Biochemist: Our target is a thioesterase domain-containing protein from Alphaproteobacteria, possibly one domain of a longer chain. Let me set out both sequences.
Target: MAERFASNEDAVAYMREVAVARSGFSRFLGVEPVRVWRGESELTLAMRDELTQHHGFAHGAIVGLMADNACAWAAASVAGDVVTGSYSINFLSPARGERLRAKGVVVKPGRRQVVVRADVWAETDGADPVLAAVAQATVVPVG
Starting binder, an 83-residue minibinder: QPAANFAMDDEDLEDLIEEIRQGELSFPRLGFYSQFFPRLSRDRLEILLAAVRRRMRDPSASPDELAVLREMERATEEALRAQ

Predicted complex (target, then binder):
Amino acid sequence: MAERFASNEDAVAYMREVAVARSGFSRFLGVEPVRVWRGESELTLAMRDELTQHHGFAHGAIVGLMADNACAWAAASVAGDVVTGSYSINFLSPARGERLRAKGVVVKPGRRQVVVRADVWAETDGADPVLAAVAQATVVPVG
Amino acid sequence: QPAANFAMDDEDLEDLIEEIRQGELSFPRLGFYSQFFPRLSRDRLEILLAAVRRRMRDPSASPDELAVLREMERATEEALRAQ
Repeated sequence: MAERFASNEDAVAYMREVAVARSGFSRFLGVEPVRVWRGESELTLAMRDELTQHHGFAHGAIVGLMADNACAWAAASVAGDVVTGSYSINFLSPARGERLRAKGVVVKPGRRQVVVRADVWAETDGADPVLAAVAQATVVPVG
Repeated sequence: QPAANFAMDDEDLEDLIEEIRQGELSFPRLGFYSQFFPRLSRDRLEILLAAVRRRMRDPSASPDELAVLREMERATEEALRAQ
């Protein structure tokens, strides 16, 4: 279903409502949408002990979740409701930091498949961000 | 800012025109494509504008579709004037 939004702020508010507030899992994680607009996505996740492995690194599954969401939300900004067809992820560095940030971008806005790319960063105030993972996905519009 | 890796080539324009012909255009797709219109040549913009206007004359176009098409027409005309 195609949604009309007047701004990124309106799109983010909608995504916060449908992707986060209505899902117990999403509320538990605390994923925060920052951008879902014109082929781009950005989201953050505050790190806490429940999301880490030993030594304070984010669990690979959490890094993967951030990448998957960034890809899906970037595609949704062009195509409305979507499901992930496939994705691949390469983990580049341990994800240590105060928060994760994922950024997605549409590479090809196909009518039947949207190709997207995402990067996941680990951030700590006062330090340079660390690129924890890169991903790409094929995302399929539904409806 | 436009999506970093997308540059609208002839195949992308043909896909957009087919999307228009099929009545599949939406506000999200308009928002995405329109950011690249200033980079399209005059000839390509004229082809796009003709496709939009042809679809607007189609009796099967719904009021919701017409709203999207009017916005695309406006964006295309604006890019042509900027040539």
How does the binder sit?

Structural biologist: Mostly through its second helix, laid against target strands. There the binder's F32 packs on the target's R38, G39, V78, V106 and P109, with Y33 also on P109. F27 covers the target's R4, and P28 touches E3 and V78. R29 hydrogen-bonds to the backbone of P109, and Q35 to that of R38. At the edges, binder D12 and E24 form salt bridges with the target's K108 and R111, while F6 packs on P109. All of this, structures and outcomes alike, is computed; no experiment has tested any of it.

Biochemist: F27 opens helix 2. Could you give me your verdict on F27E: a help, a hindrance, or neither for binding the target?

Structural biologist: A hindrance, by prediction, so F27 stays. The aromatic ring on the target's R4 is gone. Glutamate could in principle pair with that arginine, but the model offers no placement of E27 it trusts. Losing the ring's packing is a plausible reason.

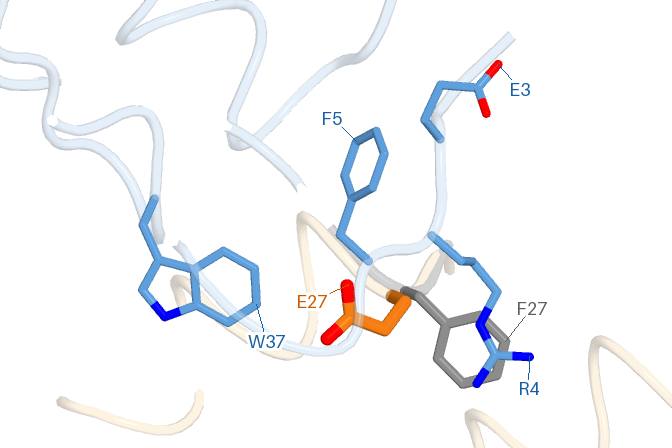
F27E, with the old side chain in gray, the new one in orange and the target's E3, R4, F5 and W37 in blue. Here and below, any dashes link polar atoms that lie close in one sampled model; the text goes by what most predictions agree on, which may be fewer bonds.

Biochemist: Now a double mutant: I17A in helix 1 and G31N in helix 2. Would it strengthen how the binder grips the target?

Structural biologist: Yes, it's predicted to strengthen binding, and both substitutions carry forward. Position 17 has no steady target contact before or after. G31 only grazes the target's R38, whereas N31 packs on W37 and hydrogen-bonds to R38 through both backbone and side chain. F32 loses V106 and Q35 loses its bond to R38's backbone, so it isn't all gain. The new polar side chain probably helps, but I17A's share is unknown.

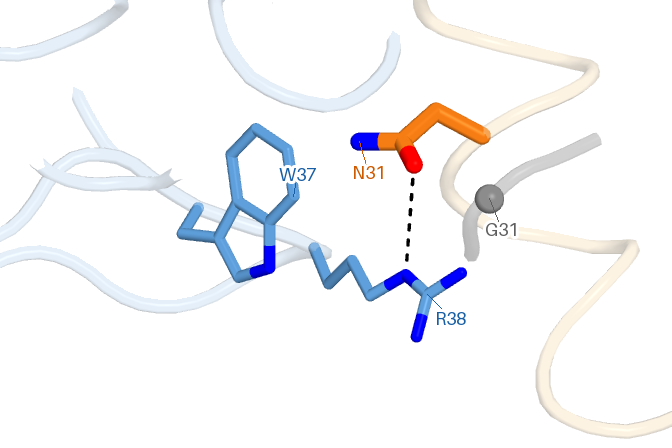
G31N beside the target's W37 and R38.

Biochemist: Staying at that position, what's the likely effect of N31R combined with A3P in the N-terminal loop?

Structural biologist: Likely a loss in binding, so the incumbent keeps A3 and N31. A3 makes only slight contact with the target's R38 and E40, while N31 has its bonds to R38 to lose. Neither new residue is placed reliably. Arginine would bring positive charge near R38, which may hurt, though the pair can't be separated.

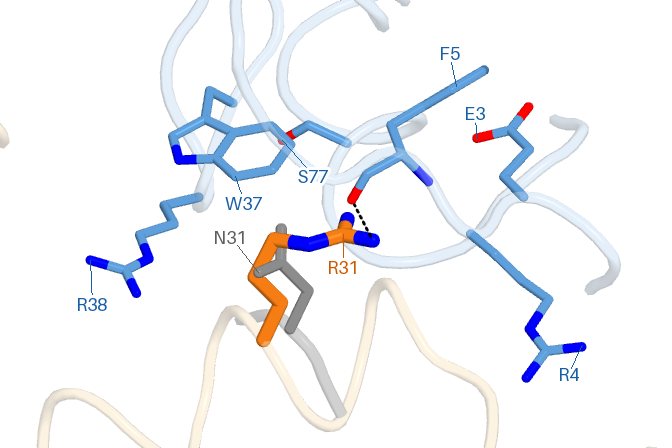
N31R, with the target's E3, R4, F5, W37, R38 and S77.

Biochemist: Next, A4G in the N-terminal loop with Q22D near the end of helix 1. Pick the right word for this mutant's binding: stronger or weaker?

Structural biologist: Stronger, the model predicts, and both changes join the incumbent. Q22 scarcely reaches the target's R111; D22 forms a salt bridge with it, and so does the binder's E18. Opposite charges suit each other here. Residue 4 makes only marginal contact either way, so Q22D looks the likelier contributor, but it isn't tested alone.

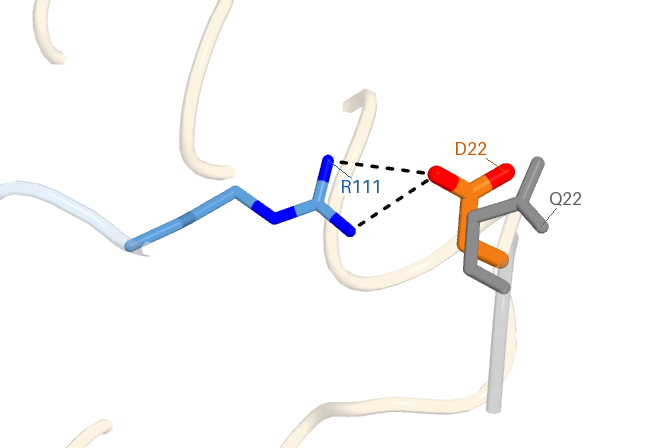
Q22D next to the target's R111.

Biochemist: Back to the start of helix 2, with F27R and P28F together. Tag that mutant better, worse, or tie.

Structural biologist: Worse, in the computed ranking; F27 and P28 remain. R27 swaps packing on the target's R4 for contact with E3, including a hydrogen bond to its backbone. F28 spreads over M1, F5, S77, V78, A79 and G80, more than P28 touches. Yet N31 loses a hydrogen bond to R38, and E71 its salt bridge with R4. Losing the ring at 27 may again matter, but P28F is entangled with it.

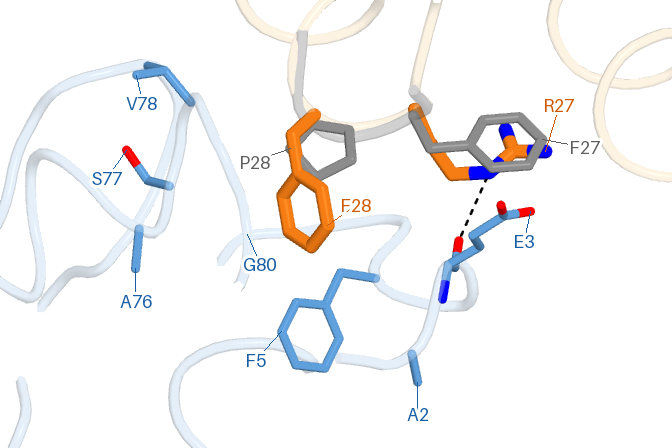
F27R and P28F, with the target's A2, E3, F5, A76, S77, V78 and G80.

Biochemist: E18 sits in helix 1, paired with the target's R111. Is binding better after E18P, or not?

Structural biologist: Not. It's predicted to be worse, and E18 stays. Proline can't make that salt bridge, and the whole pose shifts: D22 and E24 lose their bridges to R111 too, and E71 loses its bridge to R4. R29 gains a hydrogen bond to G110's backbone, which evidently doesn't compensate. Lost charge pairing is the likely reason.

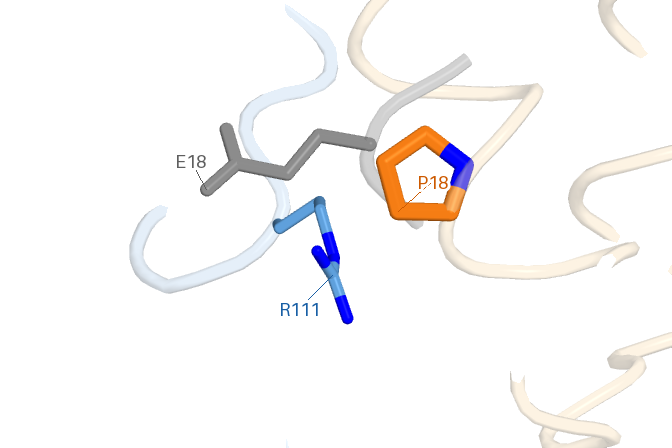
E18P near the target's R111.

Biochemist: E71, in helix 4, both packs on the target's R4 and forms a salt bridge with it. Your verdict on E71P: a help, a hindrance, or neither?

Structural biologist: Neither, really; predicted binding is about the same, and E71 is retained. P71 merely grazes R4, so the salt bridge vanishes without a visible penalty. That suggests this contact contributes little.

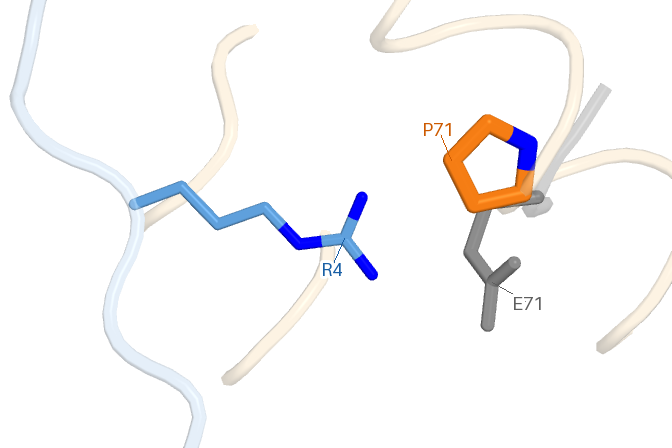
E71P beside the target's R4.

Biochemist: Would E19Y in helix 1, together with N31L in helix 2, strengthen the grip?

Structural biologist: No, it's predicted to weaken the grip, and by a large margin. The incumbent is unchanged. E19 packs on the target's R111, and N31 on W37 with hydrogen bonds to R38; neither replacement gets a dependable placement. Leucine's side chain can't hydrogen-bond, a probable part of the loss, but E19Y may share the blame.

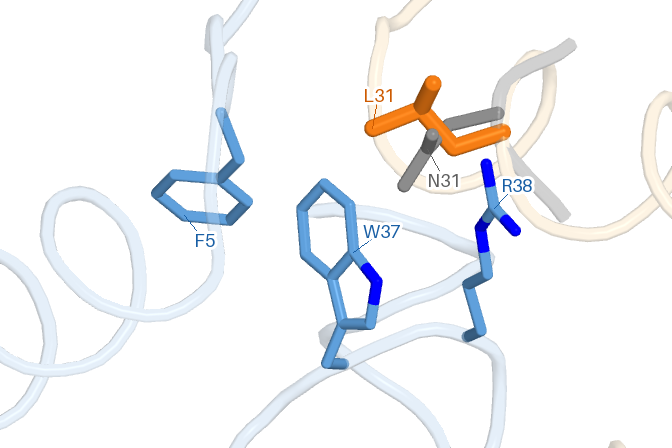
N31L, with the target's F5, W37 and R38.

Biochemist: What's the likely effect of E65R, a charge reversal in helix 4?

Structural biologist: Likely no real change in the modelled binding, so E65 stays. Residue 65 has no steady target contact with either side chain, which fits the indifference.

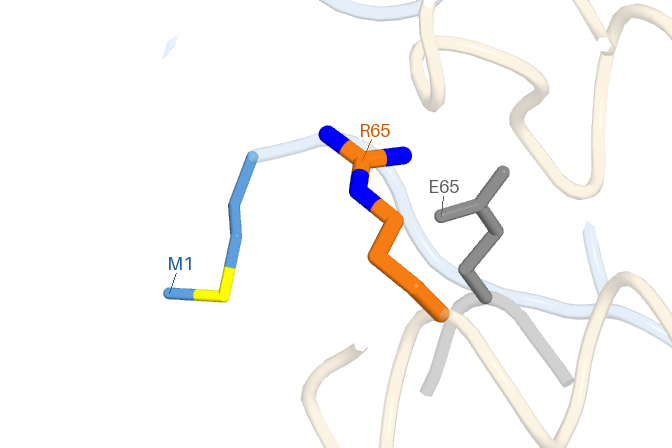
E65R, with the target's M1 the residue drawn.

Biochemist: P28F again, now paired with G4Y in the N-terminal loop. Stronger or weaker?

Structural biologist: Neither; the two are predicted to be about equal, and the incumbent keeps G4 and P28. Y4 packs on the target's E40, V105 and V106 and hydrogen-bonds to V106's backbone. F28 covers E3, F5, S77, V78, A79 and G80, and D9 gains a salt bridge with K108. Why so much added contact brings no gain, the contacts don't say.

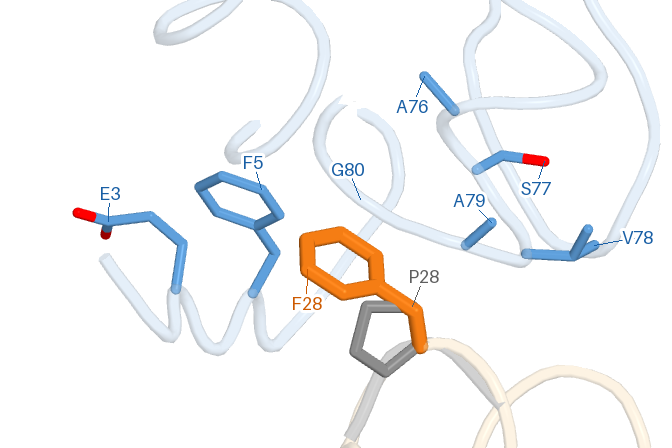
P28F among the target's E3, F5, A76, S77, V78, A79 and G80.

Biochemist: Let's turn to F32, in the middle of helix 2. Tag F32M better, worse, or tie.

Structural biologist: Worse, and far worse by prediction; F32 stays. The phenylalanine packs on the target's R38, G39, V78 and P109, and M32 has no pose the model trusts. Methionine is greasy but not aromatic, so the flat ring itself may be what this surface needs.

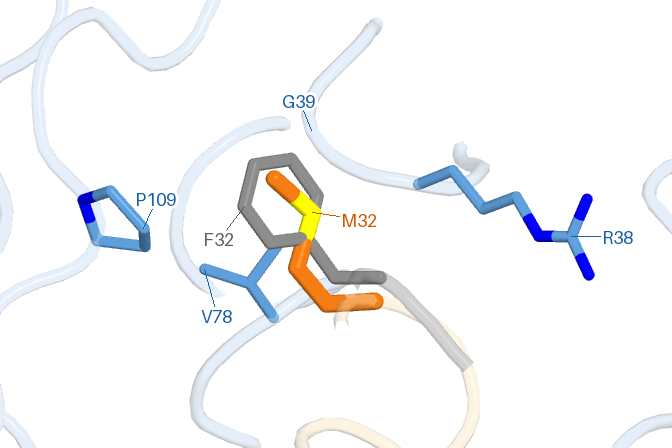
F32M, with the target's R38, G39, V78 and P109.

Biochemist: R29, also in helix 2, hydrogen-bonds to the backbone of the target's P109. Is binding better after R29F, or not?

Structural biologist: Not. The expected binding is worse, and R29 is kept. F29 packs on V78, G110 and R111, with a backbone-to-backbone hydrogen bond to V78, but its side chain can't replace the bond to P109. That lost polar contact is a reasonable explanation.

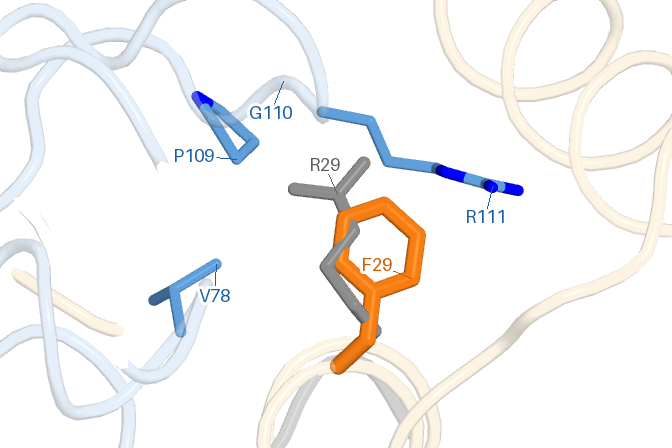
R29F with the target's V78, P109, G110 and R111.

Biochemist: And R29N with F32L, both in that helix: a help, a hindrance, or neither?

Structural biologist: A hindrance, and a large one in the predictions, so R29 and F32 both stay. Neither new side chain is placed with confidence. Leucine, like methionine, lacks the ring that packs on the target's R38, G39, V78 and P109. Asparagine is polar but shorter than arginine, and its share of the loss can't be isolated.

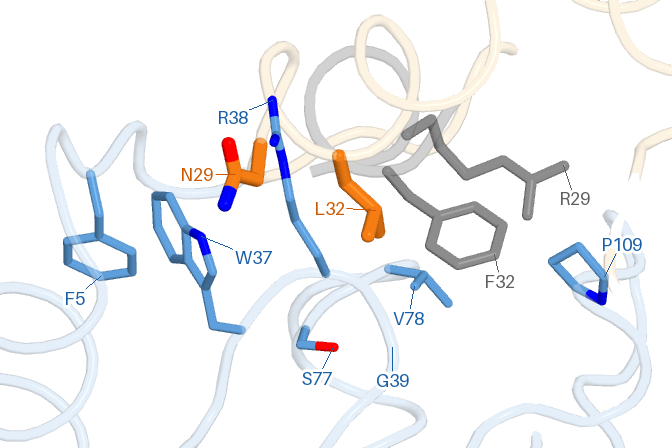
F32L and R29N, the variant laid onto the earlier design's pose, with the target's F5, W37, R38, G39, S77, V78 and P109.

Biochemist: Would P2A in the N-terminal loop, with N31F in helix 2, strengthen the grip?

Structural biologist: No, it's predicted to weaken it greatly, and the incumbent holds. P2 has no steady target contact, whereas N31 packs on the target's W37 and hydrogen-bonds to R38. Phenylalanine's side chain can't make such a bond, so N31F is the likelier culprit, though the model places neither new residue confidently.

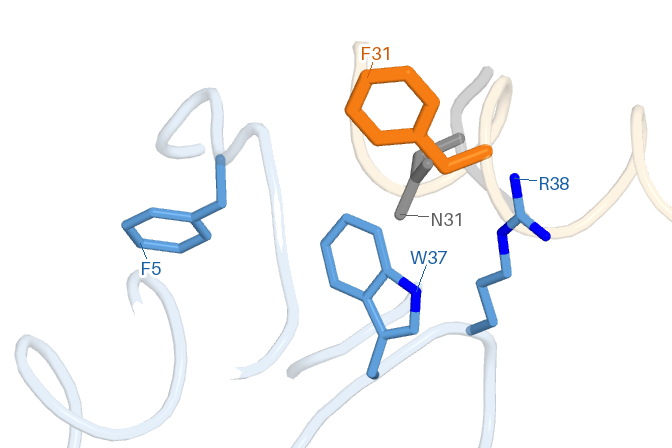
N31F, with the target's F5, W37 and R38.

Biochemist: T76 lies in helix 4, without a steady target contact. What's the likely effect of T76L?

Structural biologist: Likely a gain in binding, by prediction, and L76 enters the incumbent. It makes no steady target contact either. Elsewhere, R29 now packs on the target's R111, S34 hydrogen-bonds to R38, and Q35 bonds to R38's backbone. How residue 76 would bring that about, the contacts don't show.

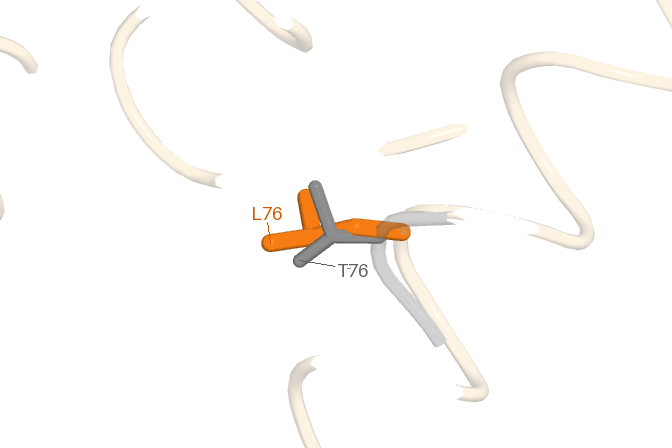
T76L, with no target residue close enough to be drawn.

Biochemist: Position 18 once more, with E18Y. Stronger or weaker?

Structural biologist: Weaker, the model predicts, so E18 remains. Y18 only brushes the target's R111, where glutamate forms a salt bridge. R29's packing on R111 and Q35's bond to R38's backbone go as well. As with proline, the missing negative charge is the probable problem.

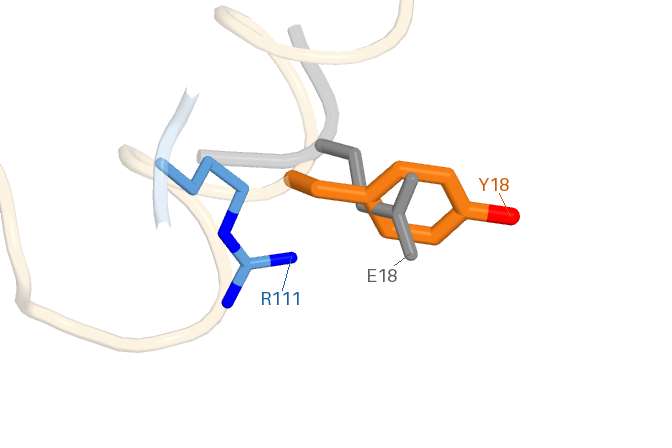
E18Y beside the target's R111.

Biochemist: Tag N5G, in the N-terminal loop, better, worse, or tie.

Structural biologist: Better, in the computed ranking, and G5 is adopted. Residue 5 makes the same faint contact with the target's V105 and V106 either way. Its neighbour F6, however, gains a backbone-to-backbone hydrogen bond with V106. Glycine's flexibility may let the loop settle there.

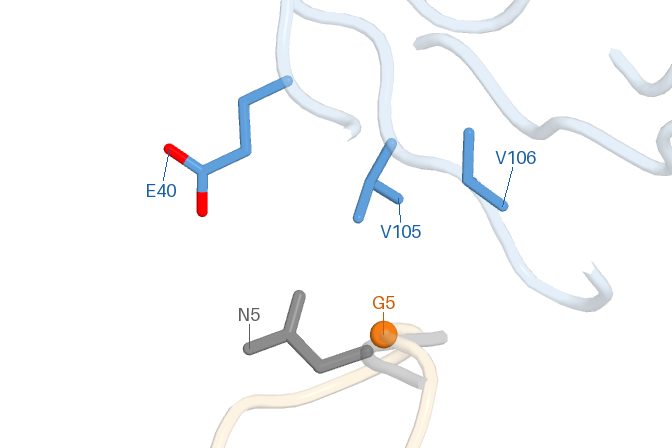
N5G near the target's E40, V105 and V106.

Biochemist: Which design stands as the overall best?

Structural biologist: That N5G mutant, which also carries A4G, I17A, Q22D, G31N and T76L. It is predicted to be far better than the start, with a confidently modelled interface.
Final binder: QPAGGFAMDDEDLEDLAEEIRDGELSFPRLNFYSQFFPRLSRDRLEILLAAVRRRMRDPSASPDELAVLREMERALEEALRAQ

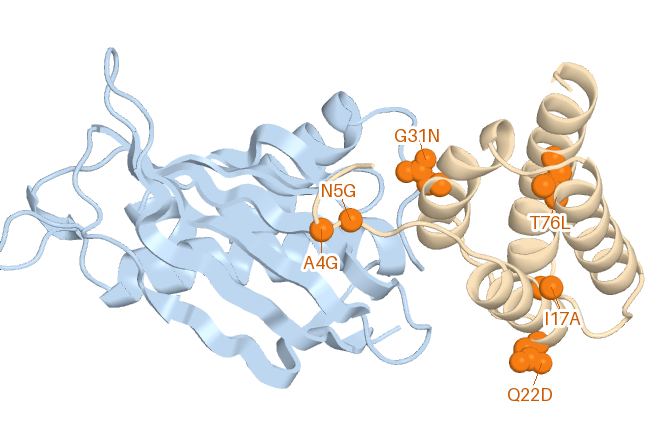
The whole final complex, target in pale blue and binder in pale orange, with the side chains that differ from the start as orange spheres.

Biochemist: So what does this target want from a binder?

Structural biologist: The predictions favor a second helix with an aromatic ring at 32, against the target's R38, G39, V78 and P109; methionine fails there, as does leucine alongside R29N. They favor phenylalanine at 27 over R4, and arginine at 29 to reach P109's backbone. At 31 they favor asparagine, beside W37 and R38; arginine, leucine and phenylalanine all lose, though each comes with a second change.

Biochemist: And around that helix?

Structural biologist: Negative charge facing the target's R111. D22 and E24 bridge it in the final model. E18 isn't among the final contacts, yet both replacements tried there are predicted to hurt, so keeping it is prudent. D12 pairs with K108, but no substitution tests it. In the N-terminal loop, glycine at 5 is favored, while glycine at 4 arrives only alongside Q22D.

Biochemist: What should a designer avoid?

Structural biologist: Trading the ring at 32 for a flexible greasy chain, or N31 for something bulky. Don't count on extra contact alone, either: P28F touches more of the target and never comes out ahead, though it's always paired with another change. E71's bridge to R4 looks dispensable, and T76L is a reminder that a helpful position needn't touch the target.